Scientist: The target is a polyketide cyclase from Devosia.

Target sequence: MYPSRTVTVAIDRPLQRVYEFLAEPANLTRWTQISVRDWHKAAAHVWQAGGIRIRFTPPNRFGILDIAVEGTQFGTQFLPARLYTNGEGCELAITLFRLDDMSEELFVSECAWIEADLQVLKTYLESLNT

Starting binder: QFSHSLNLDEISEFLRKVRKFLIRIPSGSISKEEIKEFIKNLKELIDILEKNPDSKILKGYYRIAKNYLKILEALQ

Predicted complex (target, then binder):
């Protein structure tokens, strides 16, 4: 069993609008700090750039946005991600696992990257007029 | 190394370079001169960010920079 940490953000927008944005893999480049040079669809629900492939959960009505990031230094990293209602807005929760060979300091830094990306996502979506 | 005005893309690009360098450490192909240069630049960034504390995005970058500095200083 791996140590884990869940990071969250509250987004003051309707769940369906946020889900539609997040479920479209092309949109990943709008809010993440991952290098997206040559970000393209490689297969159904699989996108890639450089040596990294990301496998997306197919569209669904349950707010499930889980991804598998393949080709990392640590192999495949599974990131559970869930979107759920919070009053008139929604909340996105992402879980990270500290895999074998990952130092505590590196793990804390990866969690901090996701936290920073979530704040960019919130700011971006809340600035839109839809 | 950093512009007089804070630029989020510049900060994020630099921190991404440090991340790539840290990933290479287990492979053993690491220059002590690169470590020293990254430490110098991280300290400069941290000093700038401490003087301008009010952005949630910048607070995230500050935390990342502090962690990376800690890792690199342990390698000296």
């Amino acid at each position: 069993m791996y140590p884990s940490r869940t990071v969250t953000v509250a987004i003051d927008r309707p769940l369906q609008r946020v889900y539609e944005f997040l479920a479209e893999p092309a949109n990943l480049t709008r809010w993440t700090q991952i290098s997206v040079r040559d970000w393209h669809k490689a297969a159904a629900h699989v996108w890639q750039a450089g040596g990294i492939r990301i496998r997306f959960t197919p569209p669904n009505r349950f707010g499930i946005l889980d991804i598998a990031v393949e080709g990392t230094q640590f192999g495949t990293q599974f990131l559970p991600a869930r979107l759920y209602t919070n009053g008139e807005g929604c909340e996105l929760a992402i879980t990270l696992f500290r895999l074998d060979d990952m130092s505590e300091e590196l793990f804390v830094s990866e969690c901090a990257w996701i936290e920073a990306d979530l704040q960019v996502l919130k700011t971006y979506l809340e600035s839109l007029n839809t | 190394q950093f512009s007089h005005s804070l630029n989020l893309d510049e900060i994020s690009e630099f921190l991404r370079k440090v991340r790539k360098f840290l990933i290479r450490i287990p492979s053993g192909s690491i220059s002590k001169e690169e470590i020293k240069e990254f430490i110098k630049n991280l300290k400069e960034l941290i000093d700038i960010l401490e003087k301008n504390p009010d952005s949630k995005i910048l607070k995230g970058y500050y935390r990342i920079a502090k962690n990376y500095l800690k890792i690199l200083e342990a390698l000296q």

Colleague: All the structures and outcomes here are computed, and none is backed by experiment.

Scientist: What happens with L15F in the binder?

Colleague: L15, in the binder's first helix, rests against the target's W113. The mutant scores far below the starting design, and the prediction cannot place it reliably on the target. Phenylalanine is hydrophobic too, but its larger, rigid ring may not fit the space beside the tryptophan.

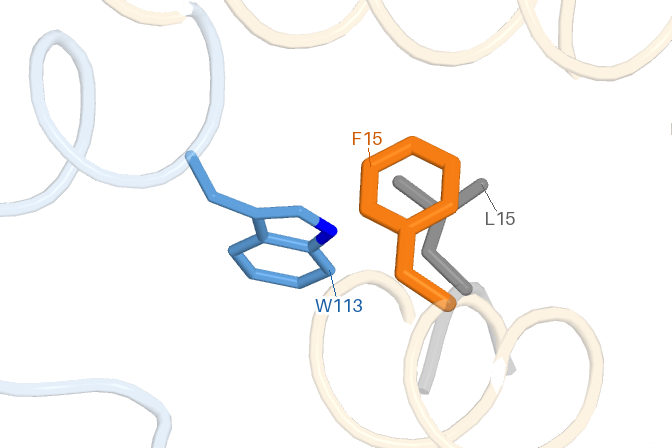
L15F beside target W113, overlaid on the earlier pose, with the old side chain gray, the new one orange and target residues blue. Here and below, any dashes link polar atoms that lie close in one sampled model; the discussion ignores those that don't recur across predictions.

Scientist: And Y61H+I64D, in the binder's third helix?

Colleague: Y61 touches the target's A116, and I64 lies against its A112 and W113. This is a large predicted loss, with no dependable binding position. Putting aspartate's charge against a nonpolar patch is probably costly, though the histidine may share the blame.

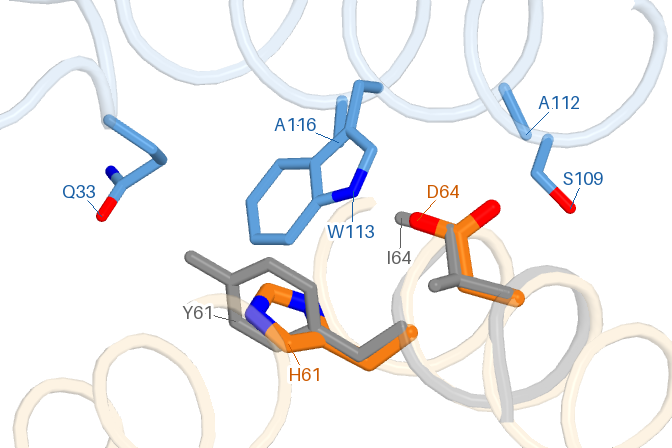
Y61H+I64D overlaid on the earlier pose, near target A112, W113 and A116.

Scientist: How does G60N+Y61K fare?

Colleague: Both old residues face the target's A116, G60 only grazing it. The mutant scores below the starting design, and its placement is uncertain. An amide and a charged lysine seem poor partners for alanine's methyl group, but their effects can't be separated.

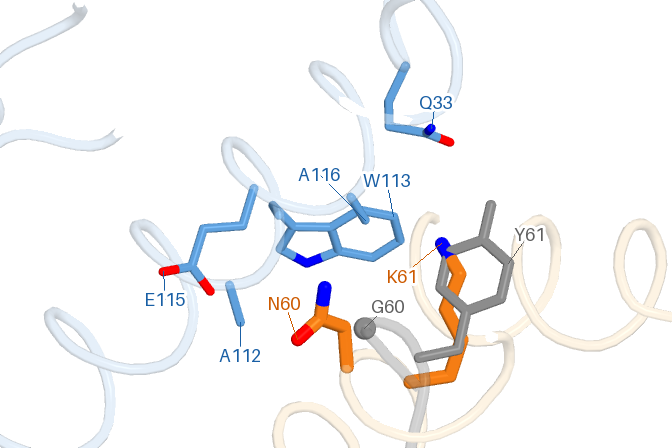
G60N+Y61K with target A112, W113, E115 and A116.

Scientist: What about L15Y+I71R?

Colleague: L15 meets the target's W113, while I71, late in the third helix, leans on its E105. The pair brings a large predicted loss and no trustworthy pose. Arginine could in principle pair with that glutamate, but tyrosine may crowd position 15 as phenylalanine seems to.

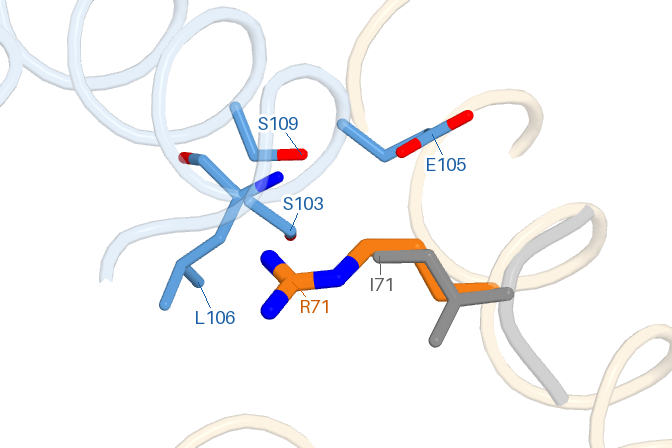
The I71R edit overlaid on the earlier pose, near target E105, L106 and S109.

Scientist: Suppose the first helix takes R16K+R19M.

Colleague: R16 lies against the target's Q33, and R19 forms a salt bridge with its E110. That mutant lands far below the starting design, without a reliable position on the target. Lysine retains the charge at 16 whereas methionine removes it at 19, so the missing salt bridge is my main suspect.

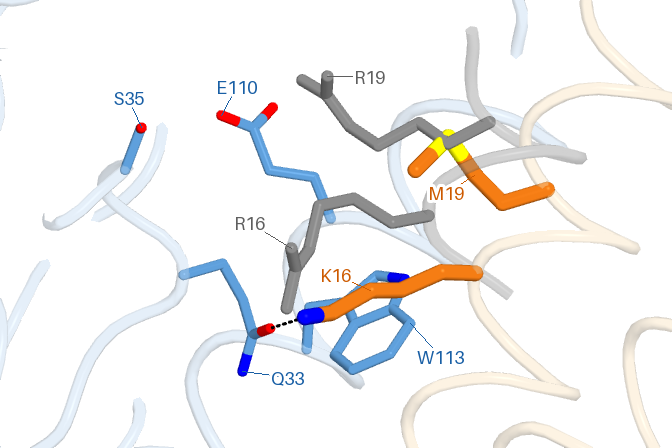
R16K+R19M with target Q33, E110 and W113.

Scientist: What does I23H+P26S do?

Colleague: I23, at the end of the first helix, touches the target's Q73. P26, in the following loop, has no consistent contact. The result is a predicted gain, and this mutant becomes the working design. H23 stays against Q73, and S26 hydrogen-bonds to it. Polar side chains may suit that loop glutamine, though either edit could be responsible.

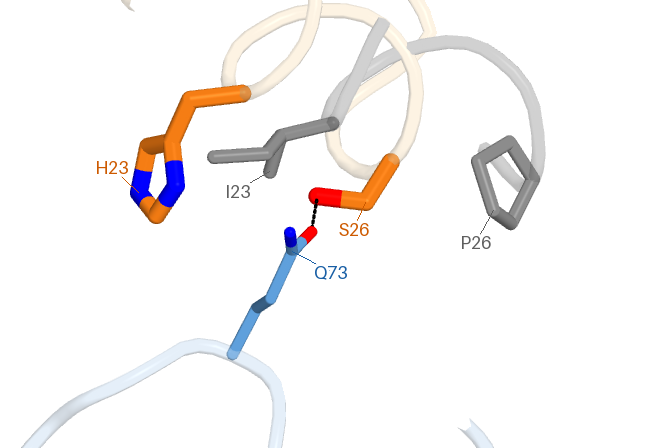
I23H+P26S beside target Q73.

Scientist: On that background, how about S12I+R16N?

Colleague: S12 now just brushes the target's Q33 and W113, while R16 touches both and hydrogen-bonds to Q33. The mutant scores about level with the working design, so neither edit is kept. I12 makes the same light contacts, and N16 preserves those of the arginine, hydrogen bond included. Position 16 apparently can do without a positive charge.

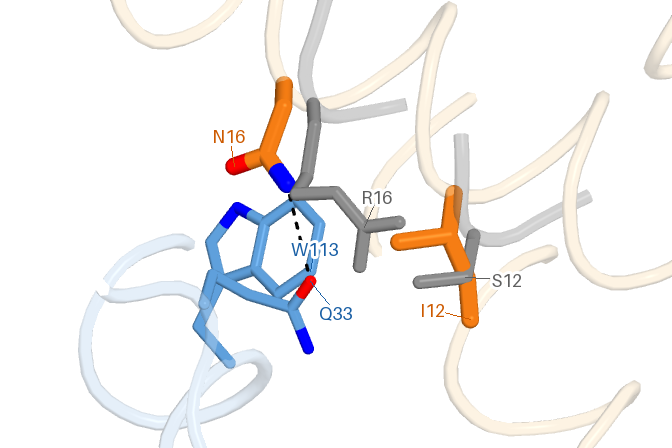
S12I+R16N with target Q33 and W113.

Scientist: And R19H alone?

Colleague: In the working design, R19 both pairs with the target's E110 and lies along its W113. Replacing it causes a large predicted loss and leaves the binder's position unresolved. This time the effect belongs to position 19 alone. Histidine is shorter and mostly neutral, so it probably cannot reproduce arginine's combination of reach and charge.

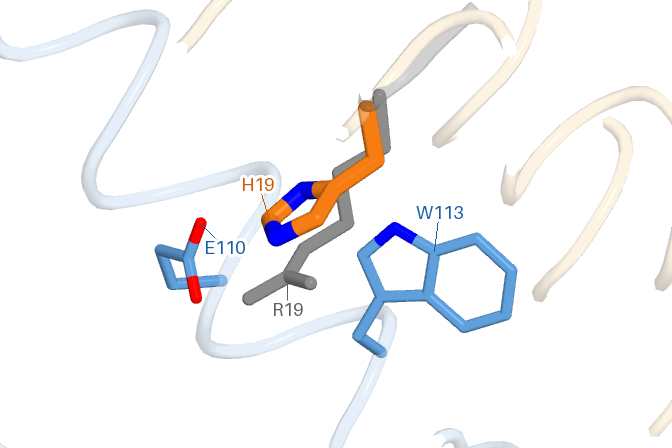
R19H with target E110 and W113.

Scientist: Where does S26P+K56Q come out?

Colleague: S26 has its hydrogen bond to the target's Q73, and K56, early in the third helix, touches its Q119. The prediction is essentially unchanged, and the working design stays. The restored proline has no consistent contact, while Q56 still meets Q119. This suggests that the serine's bond is dispensable and H23 mattered more in the earlier gain, unless Q56 is masking a loss.

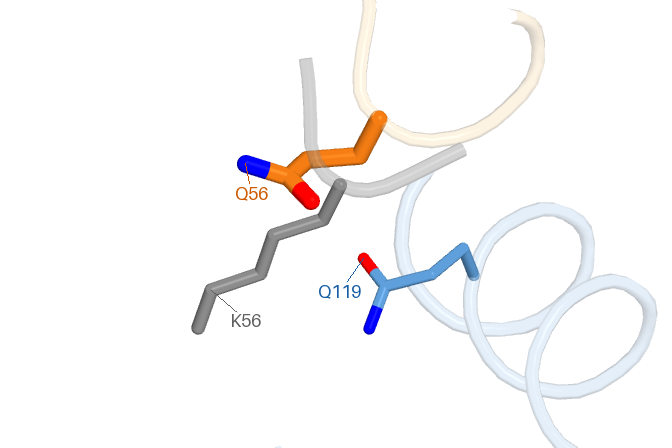
The K56Q edit beside target Q119.

Scientist: What comes of R19E+Y61F?

Colleague: R19 contacts the target's E110 and W113, and Y61 its A116. The mutant falls far below the working design, and no pose can be trusted. Glutamate at 19 would face another negative charge at E110, which could explain the result. We therefore learn little about removing the tyrosine's hydroxyl.

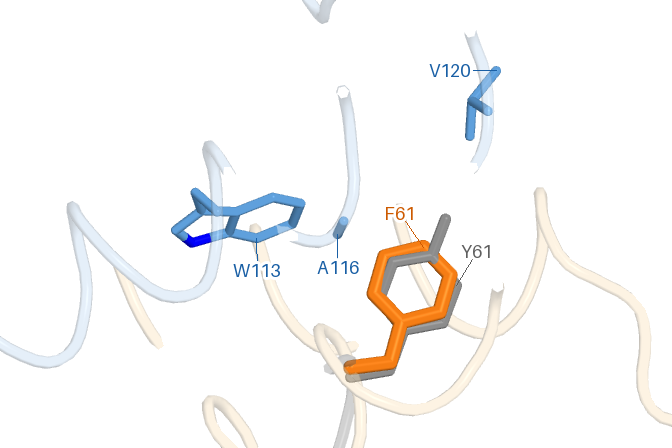
The Y61F edit near target W113, A116 and V120.

Scientist: How about K70G?

Colleague: K70, in the third helix, lies against the target's E105 and forms a salt bridge with it. The edit gives a predicted loss. G70 makes no lasting contact, so the vanished charge pair is a likely cause, and glycine may also loosen the helix.

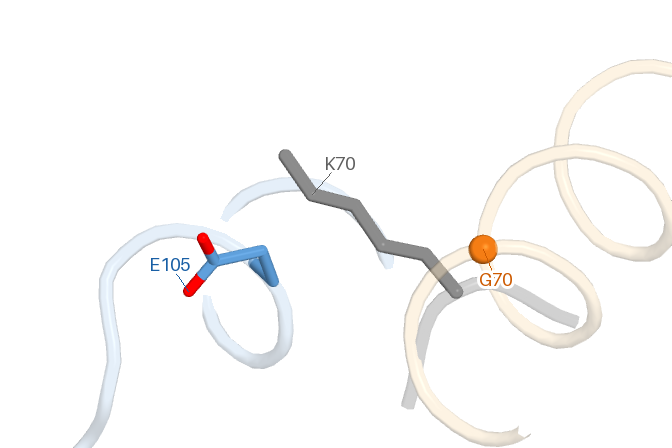
K70G beside target E105.

Scientist: What happens with L15Y+R19I?

Colleague: Both old residues touch the target's W113, and R19 also pairs with its E110. This mutant scores far below the working design and cannot be docked with any certainty. It combines a bulky ring at 15 with an uncharged residue at 19, and earlier mutants suggest that either could be enough.

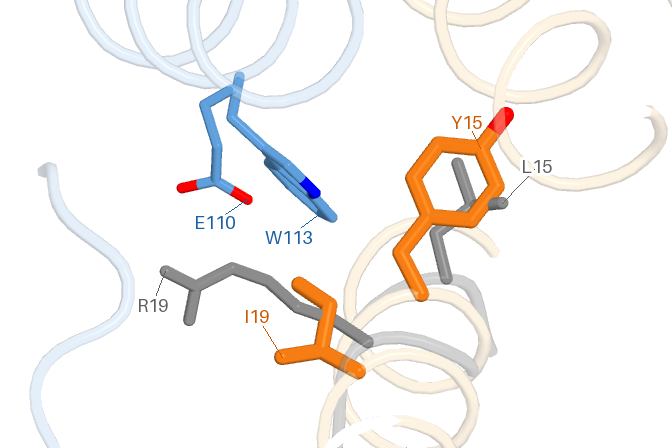
L15Y+R19I overlaid on the earlier pose, with target E110 and W113.

Scientist: And R19E+I57L?

Colleague: R19 has those same partners, and I57, in the third helix, rests on the target's Q119. A large predicted loss follows, again with no reliable placement. Repulsion between the binder's E19 and the target's E110 is the likelier cause, leaving the milder leucine swap unjudged.

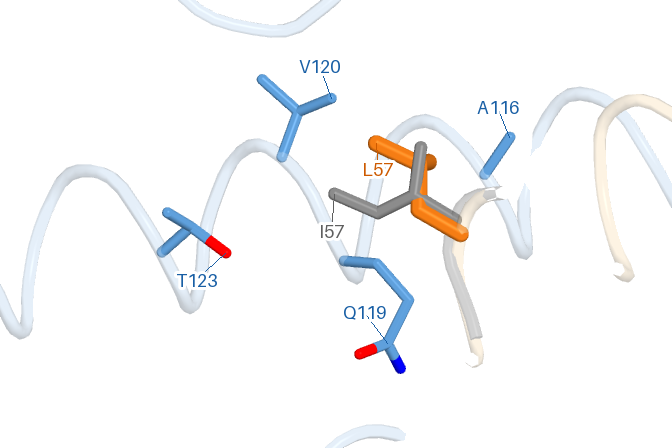
The I57L edit overlaid on the earlier pose, near target A116, Q119, V120 and T123.

Scientist: What does L22V do?

Colleague: L22, near the end of the first helix, has no regular contact with the target. The mutant scores above the working design and replaces it. V22 lightly touches the target's L106, which hardly explains the gain. Perhaps the smaller side chain lets the helix settle differently.

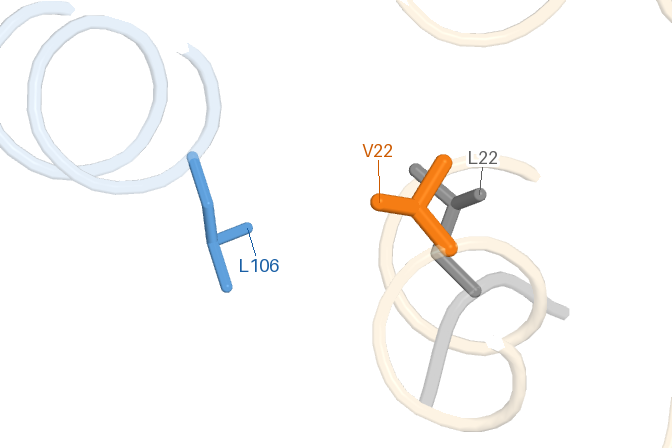
L22V beside target L106.

Scientist: How does I64V compare?

Colleague: I64 sits against the target's A112 and W113. Shortening it is a predicted loss, so isoleucine stays. V64 keeps both partners, and contacts even appear elsewhere, from binder I57 to target T123, N67 to S109 and Y68 to W113. The contacts don't account for the loss, though valine, one carbon smaller, may fill the nonpolar patch less snugly.

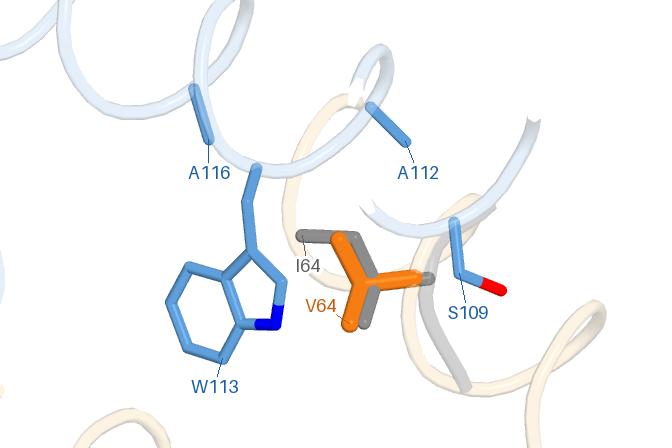
I64V with target S109, A112, W113 and A116.

Scientist: What about H23L+G60L?

Colleague: H23 now touches the target's Q73, with a backbone hydrogen bond there, and also hydrogen-bonds to its E110. G60 only skims the target's A116. Together the edits give a predicted gain, and both enter the working design. L23 loses the E110 bond but keeps the Q73 contacts and reaches the target's F74 and L106. L60 covers its E115 and A116. Elsewhere, binder N67 gains a hydrogen bond to target S109 and K70 a salt bridge to E105, while I57 leaves V120. Both leucines plausibly bury more nonpolar surface, and replacing glycine may steady the helix, but neither can take sole credit.

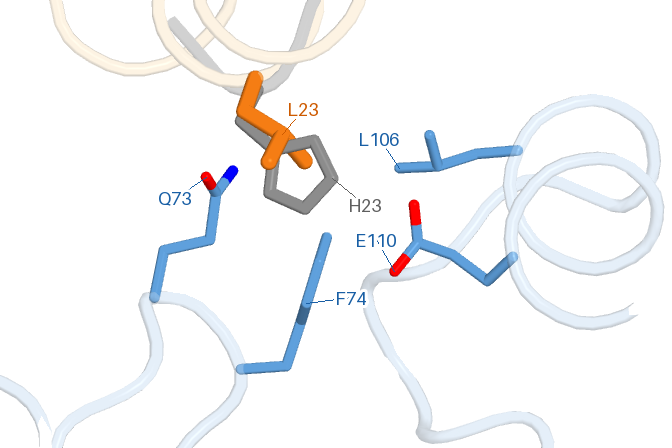
The H23L edit with target Q73, F74, L106 and E110.

Scientist: And S12V?

Colleague: S12 makes only glancing contact with the target's Q33 and W113. This mutant scores above the working design and is carried forward. V12 sits more firmly against Q33. Further along, binder V22 settles against target L106 and gains a backbone hydrogen bond to Q73, while L23 shifts from Q73 toward T72, and R16 leaves W113. Valine may help reseat the helix. Hydrophobicity alone is a doubtful explanation, since isoleucine here brought no gain, albeit alongside R16N in an earlier design.

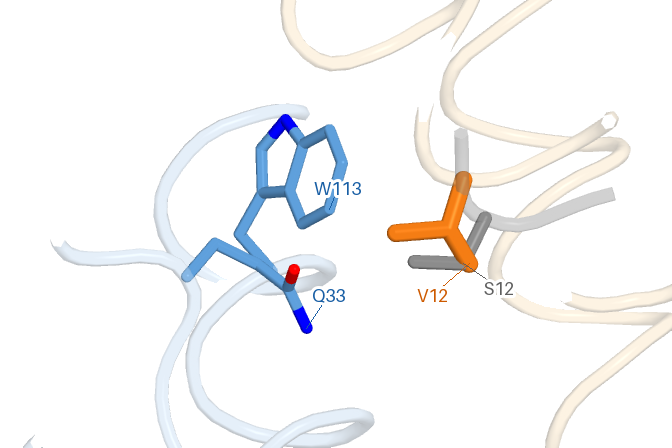
S12V with target Q33 and W113.

Scientist: Which design is best overall?

Colleague: That one, carrying S12V+L22V+I23L+P26S+G60L relative to the start. It scores far above the starting design, and its interface is predicted with confidence.

Final binder: QFSHSLNLDEIVEFLRKVRKFVLRISSGSISKEEIKEFIKNLKELIDILEKNPDSKILKLYYRIAKNYLKILEALQ

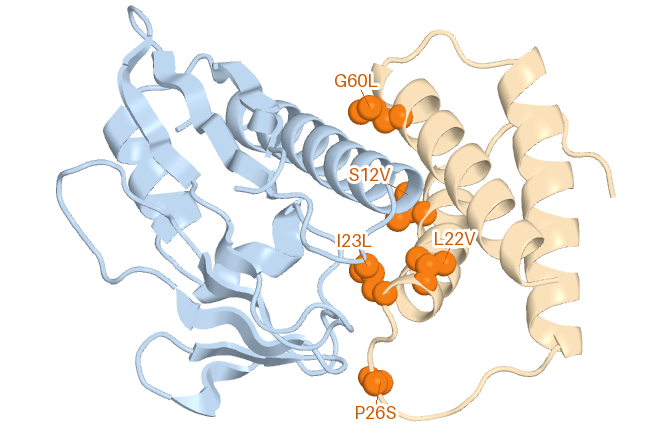
The final complex, with the target pale blue, the binder pale orange and side chains that differ from the start as orange spheres.

Scientist: So what does this target want from a binder?

Colleague: The predictions favor two binder helices gathered around the target's W113 and the neighbouring A112 and A116. They prefer closely fitted aliphatic side chains there, leucine at binder position 15 and isoleucine at 64. Y61 and Y68 add aromatic contact, with Y68 hydrogen-bonding to W113, though neither is tested alone.

They also favor positive residues facing the target's glutamates: arginine at 19, which pairs with E110 while lying along W113, and lysine at 70 beside E105. Around this core, the favored binder has valine at 12 against the target's Q33, valine at 22 and leucine at 23 by its L106 and the loop around Q73, and leucine at 60 over its A116. Binder positions 16, 26 and 56 appear more tolerant, judging from paired edits.

The predictions argue against aromatic rings at 15, any of the tried replacements for R19, a smaller residue at 64 and glycine at 70. Less certainly, they discourage polar or charged substitutions at 60, 61 and 64, where the target presents its alanines and tryptophan.